# A nanobody against a CENP-V/GFA domain-containing protein

The target, a CENP-V/GFA domain-containing protein from Pseudomonadota: MRILDHHKGSFLCGDVQIIAVGSPCRVGVCHCFDCRKHHGAMFYAAAIFAEASVSVVGETNDFRGRHFCVRCGSSVFAKTDDEIEIHLGVLDNTEGLSPTYECWATNRASWLHEFPQTKQFERDRDEKSGIKKP

The starting nanobody: QVQLVESGGGLVQAGGSLRLSCTASGRTLSIVLNAWFRQAPGKEREFLATVLAKNGTTYYMDSVKGRFTISRDKGKNTVYLQMDSLKPEDTAVYYCTAVAYGRSLEDYWGQGTQVTVSS

Folding the sequences together gives this model.
């Protein structure tokens, strides 16, 4: 198995750079309205890493833990507790980062289809499912 | 421009230990992480271990976990790879790498140092 030693990403303008080491805890999609409004997009896709495994270089601003670039507006990551959700769209290489779940599927736009091989949650991912990550 | 120079390679008996060093020189840089790779003859380059500069968090491939230890001396811009319980299959050219921030994140690679493990 070939595993990259790190995942790199950047804002549109390049002022903020993100690096994460190792494998993400999980990769998923969210259809909730907050995610859609934050991104100006019809869904949110992210790889979730432990905060200790992520280094962010450069200055960001945030709204309720959702970080964006102060100059170009790029929406790049969200912080919750000890995790960082790195938006897949900012990563230079997303090989091996296919989503395995979709949250807030009840809000999925009617013209979008399910992603292949994703577990569907009506709302937030259910911790009690017992099947979280390998 | 950043230059990485490995040292400490050589010939060692199986079961032995070796400590590789890698020193960065050149422009002042903000190193974000260091890593070690290796490449055995006829094989693809293989990632081994990495360490984040901000907090010392490490990540190891299973093939070397428990036998190899990556560490960093921030004051000297030096990274180490302590290799214990060496096996003949560890024979390879070992490369140190760094990701550093100047205007953007850039990858830097050393020239490599040979490690040969004899039975």
């Amino acid at each position: 198995m070939r595993i990259l030693d790190h995942h790199k990403g950047s804002f549109l303008c390049g002022d903020v750079q993100i690096i994460a080491v190792g494998s993400p805890c999980r990769v998923g999609v969210c259809h909730c309205f907050d995610c859609r409004k934050h991104h100006g997009a019809m869904f949110y896709a992210a790889a979730i890493f432990a905060e200790a495994s992520v280094s962010v270089v450069g200055e960001t601003n945030d709204f309720r833990g959702r970080h964006f670039c102060v100059r170009c507006g790029s929406s790049v990551f969200a912080k919750t507790d000890d995790e960082i959700e790195i938006h897949l769209g900012v990563l230079d290489n997303t090989e091996g980062l296919s989503p395995t779940y979709e949250c807030w599927a009840t809000n999925r736009a009617s013209w979008l289809h399910e992603f292949p091989q994703t577990k569907q949650f009506e709302r937030d991912r259910d911790e009690k499912s017992g099947i979280k990550k390998p | 421009q950043v230059q990485l120079v490995e040292s400490g390679g050589g010939l060692v008996q199986a079961g032995g230990s070796l400590r590789l060093s890698c020193t960065a020189s050149g422009r002042t840089l903000s190193i974000v992480l260091n890593a070690w790779f290796r490449q055995a003859p006829g094989k693809e380059r293989e990632f081994l271990a990495t360490v984040l500069a901000k907090n010392g968090t490490t990540y190891y491939m299973d093939s070397v976990k428990g036998r190899f230890t990556i560490s960093r001396d921030k004051g000297k811009n030096t990274v180490y790879l302590q290799m214990d319980s060496l096996k003949p299959e560890d024979t390879a050219v070992y490369y140190c790498t760094a990701v550093a921030y100047g205007r953007s994140l850039e990858d830097y690679w050393g020239q490599g140092t040979q490690v040969t493990v004899s039975s």

The site lay mainly on target strands carrying His6, Lys8, Gln17, Ile19, Val21 and Val57, beside a short helical stretch from Glu51 to Ser53. The nanobody's CDR1 rested on Ile19, CDR2 met Val21 and the helix, and CDR3 reached Lys8, Gln17 and Val57. Numbering is sequential along each chain, with no antibody scheme applied.

All structures and binding effects here were computed rather than measured, and may be mistaken. Each candidate was compared with its parent, the best design up to that point.

## 1. Leu33Tyr and Leu105Glu

This pair of swaps was predicted to be very harmful. In the parent, Leu33 lay against target His6 and Ile19, and Leu105 against Lys8, Gln17 and Ile19. The candidate could not be placed reliably. Either a bulky ring or a charge beside the nonpolar Ile19 could have been responsible.

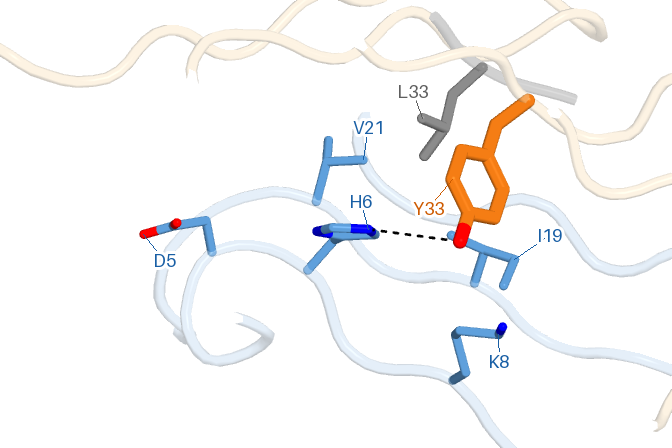
Leu33Tyr near target His6 and Ile19, with the old side chain gray, the new one orange and target residues blue. Here and below, any dashes link polar atoms that lie close in one sampled model; the text goes by what most predictions agree on, which may be fewer bonds.

## 2. Ala53Val and Arg103Asp

These swaps were predicted to be harmless but brought no gain. Binder position 53 made no lasting contact with either side chain. Arg103 had none either, and Asp103 only grazed target Gly14. Although Val32 and Leu105 slipped off target Ile19, the edited positions seemed too peripheral to matter much.

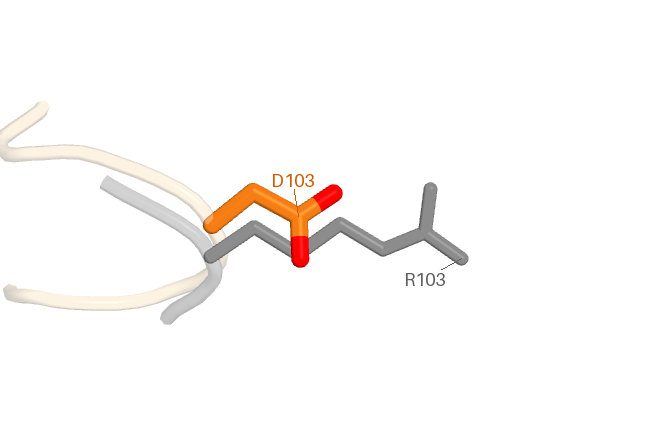
Arg103Asp, with no target residue close enough to be drawn.

## 3. Leu33Ile and Arg103Phe

The candidate was expected to be a weaker binder. Its pose was uncertain, leaving no trustworthy replacement for Leu33's contacts with target His6 and Ile19. Since position 103 had tolerated a charge reversal, suspicion fell on isoleucine's branch near the backbone, though the phenylalanine could not be cleared.

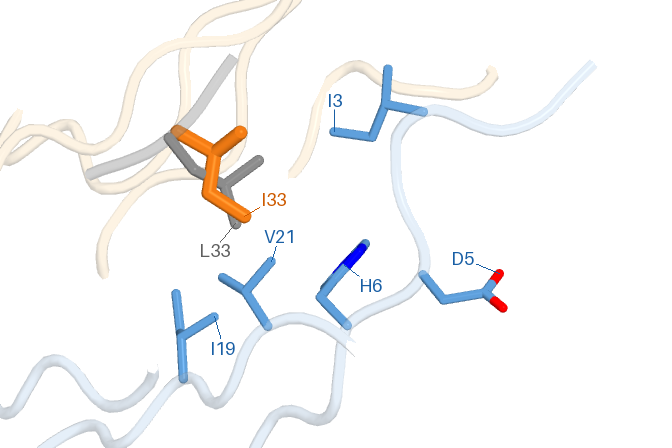
Leu33Ile beside target His6, Ile19 and Val21.

## 4. Leu33Trp

With this swap alone, the modelled interaction got much weaker, and no dependable pose emerged. The indole was probably too large for leucine's space against target His6 and Ile19. Together with the tyrosine and isoleucine candidates, this suggested a position sensitive to both size and shape.

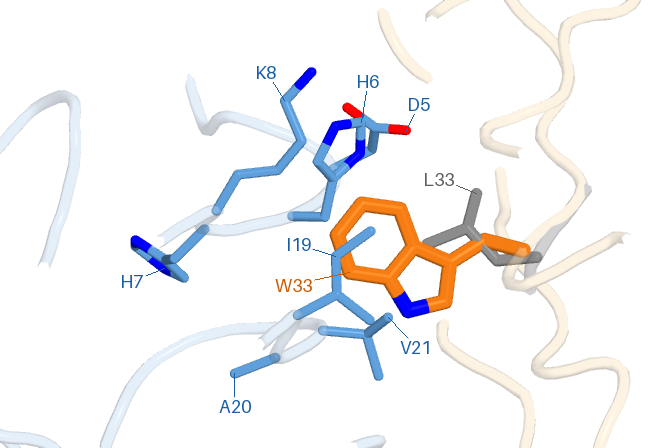
Leu33Trp laid onto the parent's pose, near target His6, Ile19 and Val21.

## 5. Val32Arg and Lys54Ser

Together these swaps were expected to hurt badly. Binder Val32 had touched target Ile19, while Lys54 had hydrogen-bonded to the backbone of target Glu51 and Val54 and rested on Ser55. The new arrangement was unresolved. Arginine may have crowded a nonpolar contact, or serine may have lacked lysine's reach.

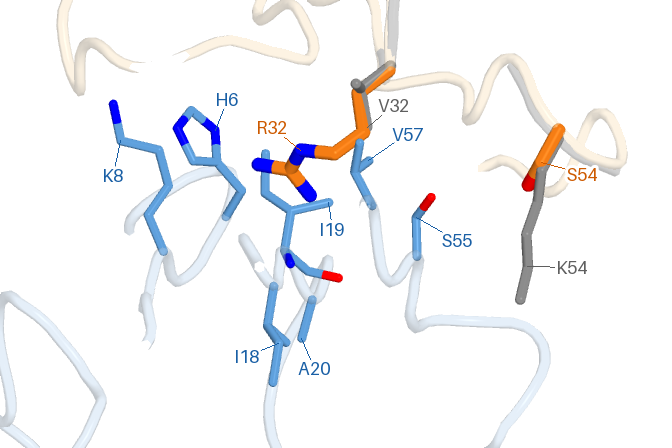
Val32Arg and Lys54Ser laid onto the parent's pose, near target Ile19 and Ser55.

## 6. Leu52Ile

Moving this one methyl branch was predicted to be harmful. Ile52 still met target Val21 and Ser53, as leucine had. Elsewhere, binder Tyr59 gained contact with Val21 and Val32 lost Ile19. The contacts did not clearly explain the decline, although the different shape may have nudged the nanobody.

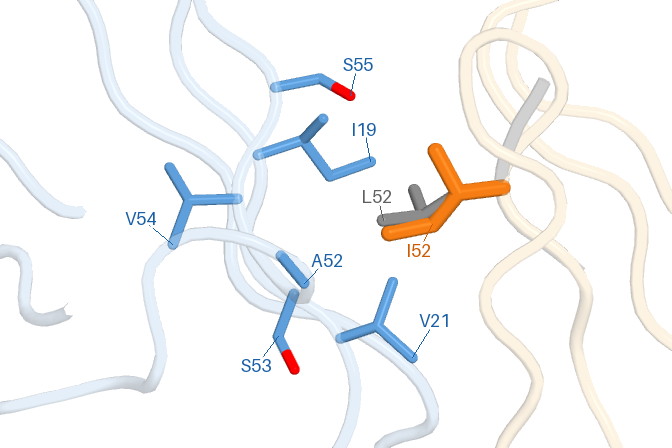
Leu52Ile against target Val21 and Ser53.

## 7. Lys54Leu and Tyr101Phe

A far weaker binder was expected from this pair, and its position on the target was unclear. Leucine's side chain could not reproduce lysine's hydrogen bonds to the target backbone. Phenylalanine retained the ring that had met target Gln17 and Val57, so the lysine swap seemed the likelier cause, without being isolated.

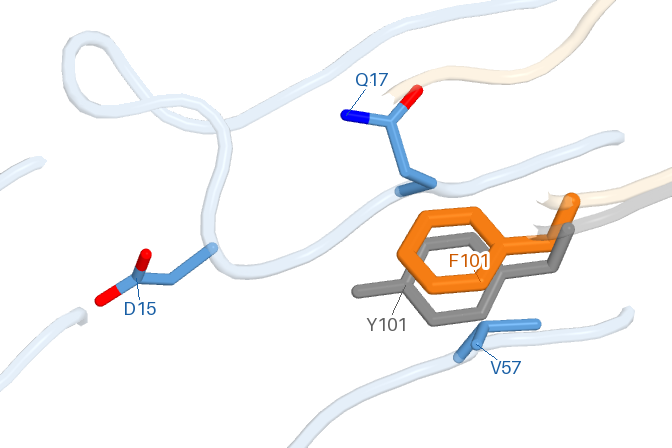
Tyr101Phe near target Gln17 and Val57.

## 8. Val32Ile and Tyr101Val

The modelled interaction got stronger, and this candidate became the parent. Ile32 kept valine's contact with target Ile19 and extended to Val57. The smaller Val101 gave up target Gln17 but also held Val57. Binder Phe37 left target Asp5, and Leu105 left Ile19. Aliphatic side chains gathered around the target's Val57 plausibly fitted well, but neither swap could take sole credit.

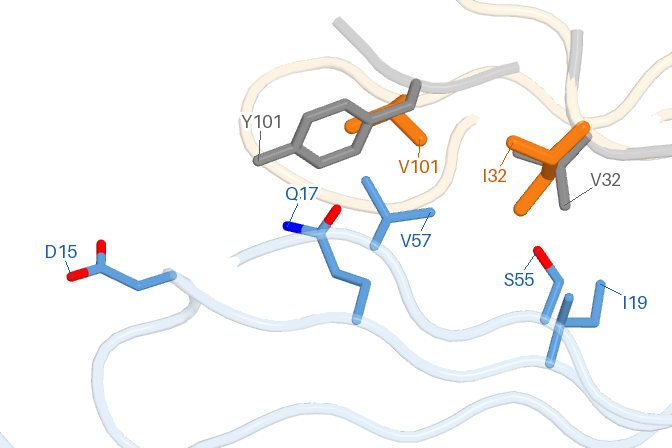
Val32Ile and Tyr101Val around target Gln17, Ile19 and Val57.

## 9. Leu52Tyr and Leu105Phe

These aromatic swaps were expected to hurt severely. Leu52 had fitted against target Val21 and Ser53, and Leu105 against Lys8 and Gln17. With the rings present, no convincing complex formed in the model. Either could have been too broad and rigid for a space that suited leucine.

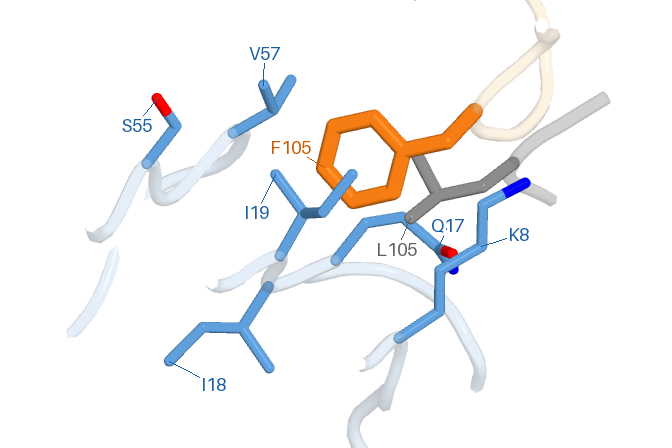
Leu105Phe near target Lys8, Gln17 and Ile19.

## 10. Val101Asn and Leu105Lys

This candidate was expected to be a much weaker binder, with no settled pose. Asparagine put a polar amide where valine had covered target Val57. Lysine brought a positive charge to a position that had touched target Lys8. Lost nonpolar contact and charge repulsion were both plausible causes.

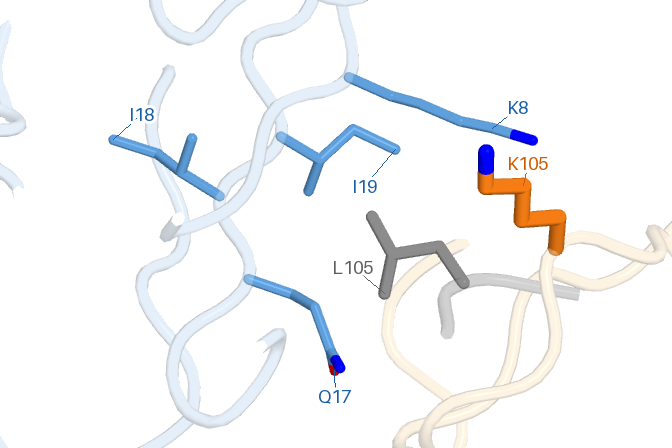
Leu105Lys laid onto the parent's pose, near target Lys8 and Gln17.

## 11. Val99Thr and Val101Arg

The modelled interaction became far weaker with these swaps. Binder Val99 had lain against target Lys8 and Ile19, and Val101 against Val57. The new contacts could not be established. Threonine kept valine's shape but added a hydroxyl, and arginine added length and charge, so both probably suited these nonpolar contacts poorly.

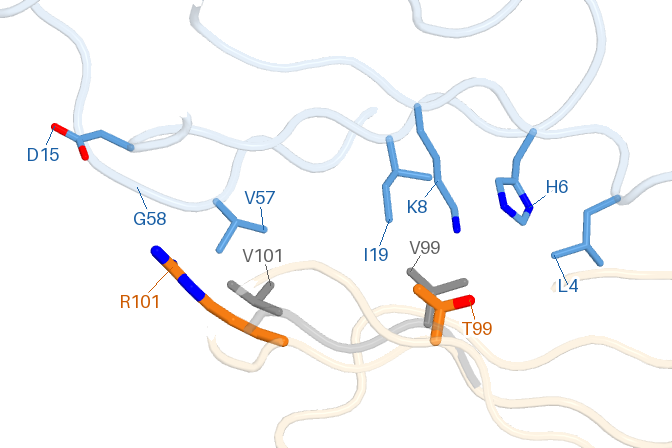
Val99Thr and Val101Arg near target Lys8, Ile19 and Val57.

## 12. Tyr59Lys and Asp107Thr

The combination was predicted to be harmful, and the nanobody shifted. Whereas Tyr59 had rested on target Gly22, Lys59 touched Ala52 and hydrogen-bonded to the backbone of Glu51 and Val54. Thr107 replaced aspartate's salt bridge to target Lys8 with a hydrogen bond, and touched His6.

Binder Phe37 gained target Asp5, His6 and Val21, but Ile32 lost Val57, Phe47 lost Asp5 and Leu52 lost Val21. The new contacts apparently did not repay the lost charge pair and packing.

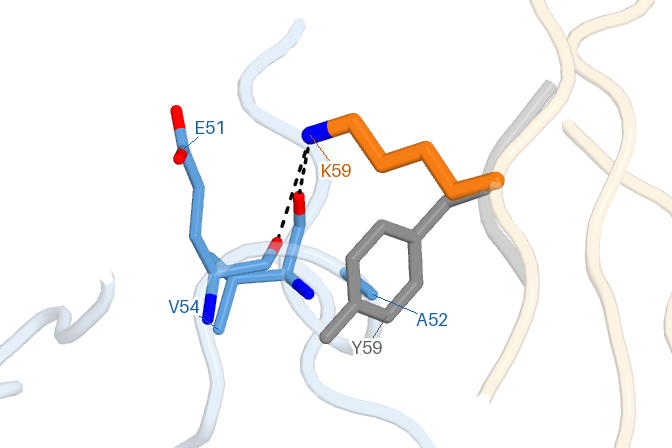
Tyr59Lys near target Glu51, Ala52 and Val54, with the parent laid onto the new pose.

## 13. Ile32Thr and Tyr59Arg

The modelled interaction was essentially unchanged. Thr32 only brushed target Ile19 and lost Val57, while Arg59 lay on Gly22 as tyrosine had. Binder Gly102 gained a backbone hydrogen bond to target Gln17, and Lys54 lost its bond to Glu51. Gains and losses may have cancelled, and the parent was retained.

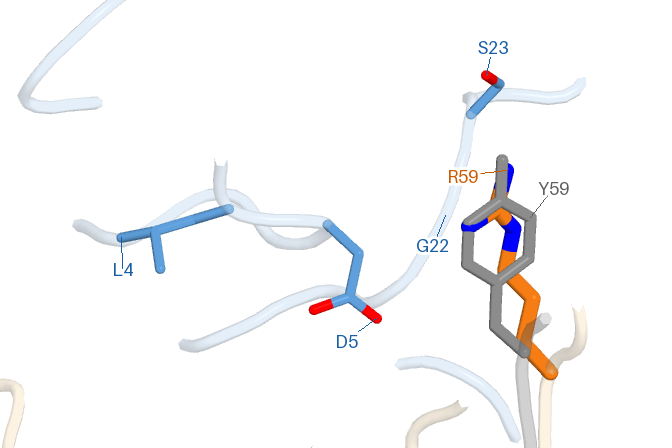
Tyr59Arg near target Gly22 and Ser23.

## 14. Val99Asn

On its own, this swap was predicted to be highly harmful. Valine had packed against target Lys8 and Ile19, whereas the asparagine candidate found no reliable placement. Burying an amide without hydrogen-bond partners is costly. A need for nonpolar character here would also fit the earlier threonine candidate.

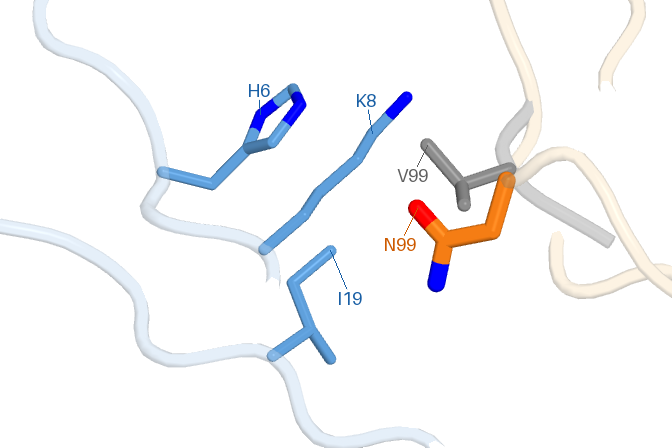
Val99Asn laid onto the parent's pose, near target His6, Lys8 and Ile19.

## 15. Ile32Val and Arg103Asp

These swaps were expected neither to help nor to hurt, so the parent stayed. Val32 kept target Ile19 but no longer reached Val57. Arg103 had skimmed target Gly14 and Gln17, while Asp103 made a backbone hydrogen bond to Gln17. Isoleucine's extra reach therefore seemed dispensable, unless the new bond compensated.

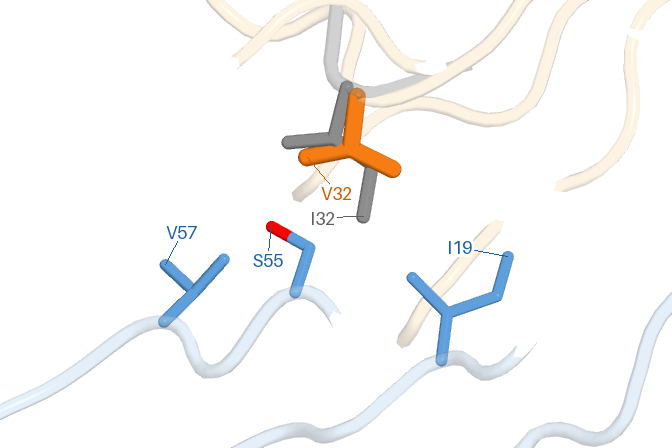
Ile32Val near target Ile19, Ser55 and Val57.

## 16. Ile32Tyr

The swap was expected to give a much weaker binder. Isoleucine had fitted against target Ile19 and Val57, but tyrosine left the pose undetermined. Valine, isoleucine and threonine had all been accommodated, while the tyrosine and arginine candidates had not, which pointed to a size limit.

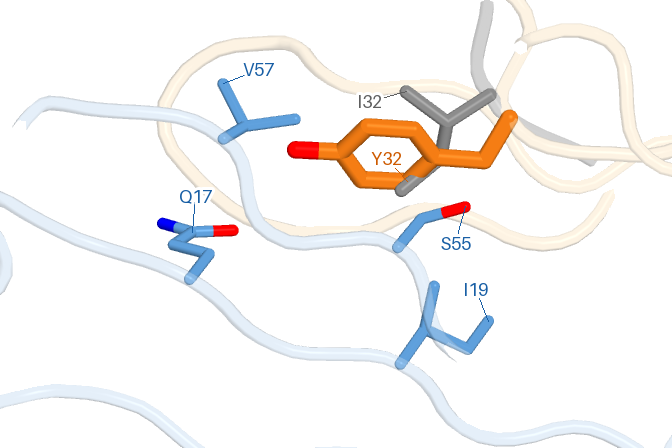
Ile32Tyr near target Gln17, Ile19 and Val57.

## 17. Thr57Trp

This swap was predicted to be helpful and was carried forward. Binder Thr57 had touched target Ala52 and hydrogen-bonded to its backbone. Tryptophan gave up that bond but spread across target Val21, Ala52 and Ser53. Binder Thr50 gained a hydrogen bond to target His6 and Tyr59 reached Val21, while Ile32 lost Ile19 and Lys54 lost Ser55. Broader coverage of the helix probably outweighed the losses.

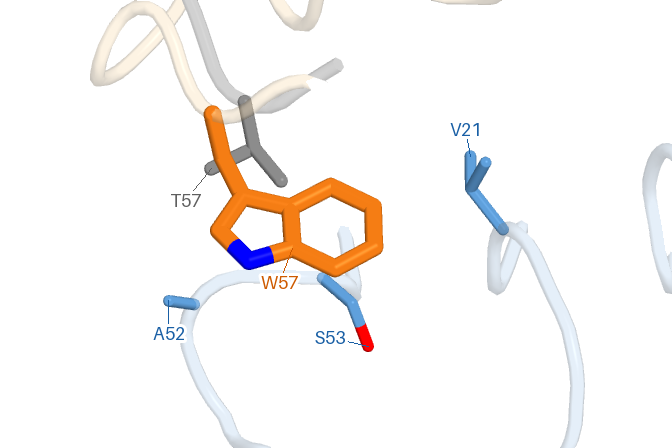
Thr57Trp against target Val21, Ala52 and Ser53.

## 18. Trp57Tyr and Ala100Val

The candidate was expected to be a stronger binder, and it replaced the parent. Tyr57 kept target Ala52 and Ser53 but released Val21. Neither alanine nor valine at position 100 made steady contact. Binder Ile32 regained target Ile19, Lys54 regained Ser55, and Arg103 made a backbone hydrogen bond to Gln17. The smaller ring may have let the nanobody settle, or Val100 may have shaped CDR3 indirectly.

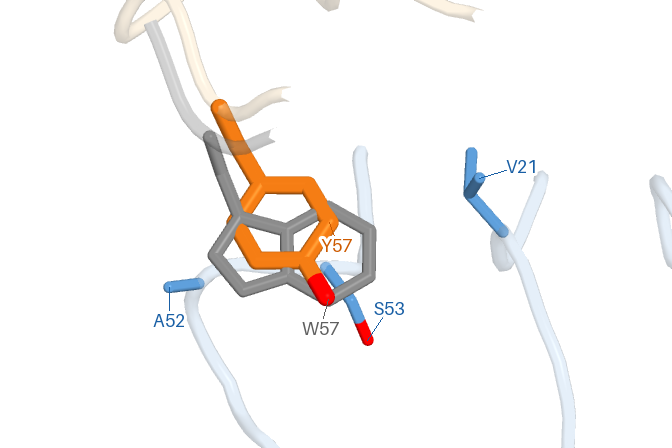
Trp57Tyr near target Val21, Ala52 and Ser53.

## What the predictions favored

The best design was candidate 18: QVQLVESGGGLVQAGGSLRLSCTASGRTLSIILNAWFRQAPGKEREFLATVLAKNGYTYYMDSVKGRFTISRDKGKNTVYLQMDSLKPEDTAVYYCTAVVVGRSLEDYWGQGTQVTVSS

It carried Val32Ile, Thr57Tyr, Ala100Val and Tyr101Val. It was expected to be a far stronger binder than the starting nanobody, although its modelled interface was only moderately certain.

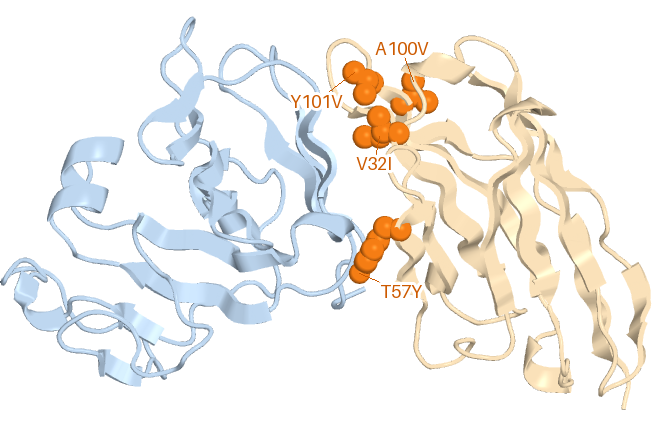
The final complex, with the target pale blue, the binder pale orange and side chains differing from the start as orange spheres.

The predictions favored compact, mostly nonpolar side chains over the target's strands. Around target Ile19, that meant Leu33, Val99 and a small branched residue at binder position 32. Val101 covered target Val57, and Leu105 lay against Lys8 and Gln17. Toward the helix, Leu52 suited target Val21 and Ser53, and there was room for an aromatic ring at binder position 57, over Ala52 and Ser53.

The favored designs also kept their polar anchors: binder Lys54 and Asn55 bonded to the target backbone, and Asp107 paired with target Lys8. The evidence for these was less direct, because Lys54 and Asp107 were changed only alongside other swaps and Asn55 was never varied. Binder positions 53 and 103 appeared permissive, and position 59 accepted arginine.

Single swaps argued most clearly against large rings at binder positions 32 and 33, a polar amide at 99 and isoleucine at 52. Paired swaps also cautioned against charge or added bulk at 105 and polar side chains at 101.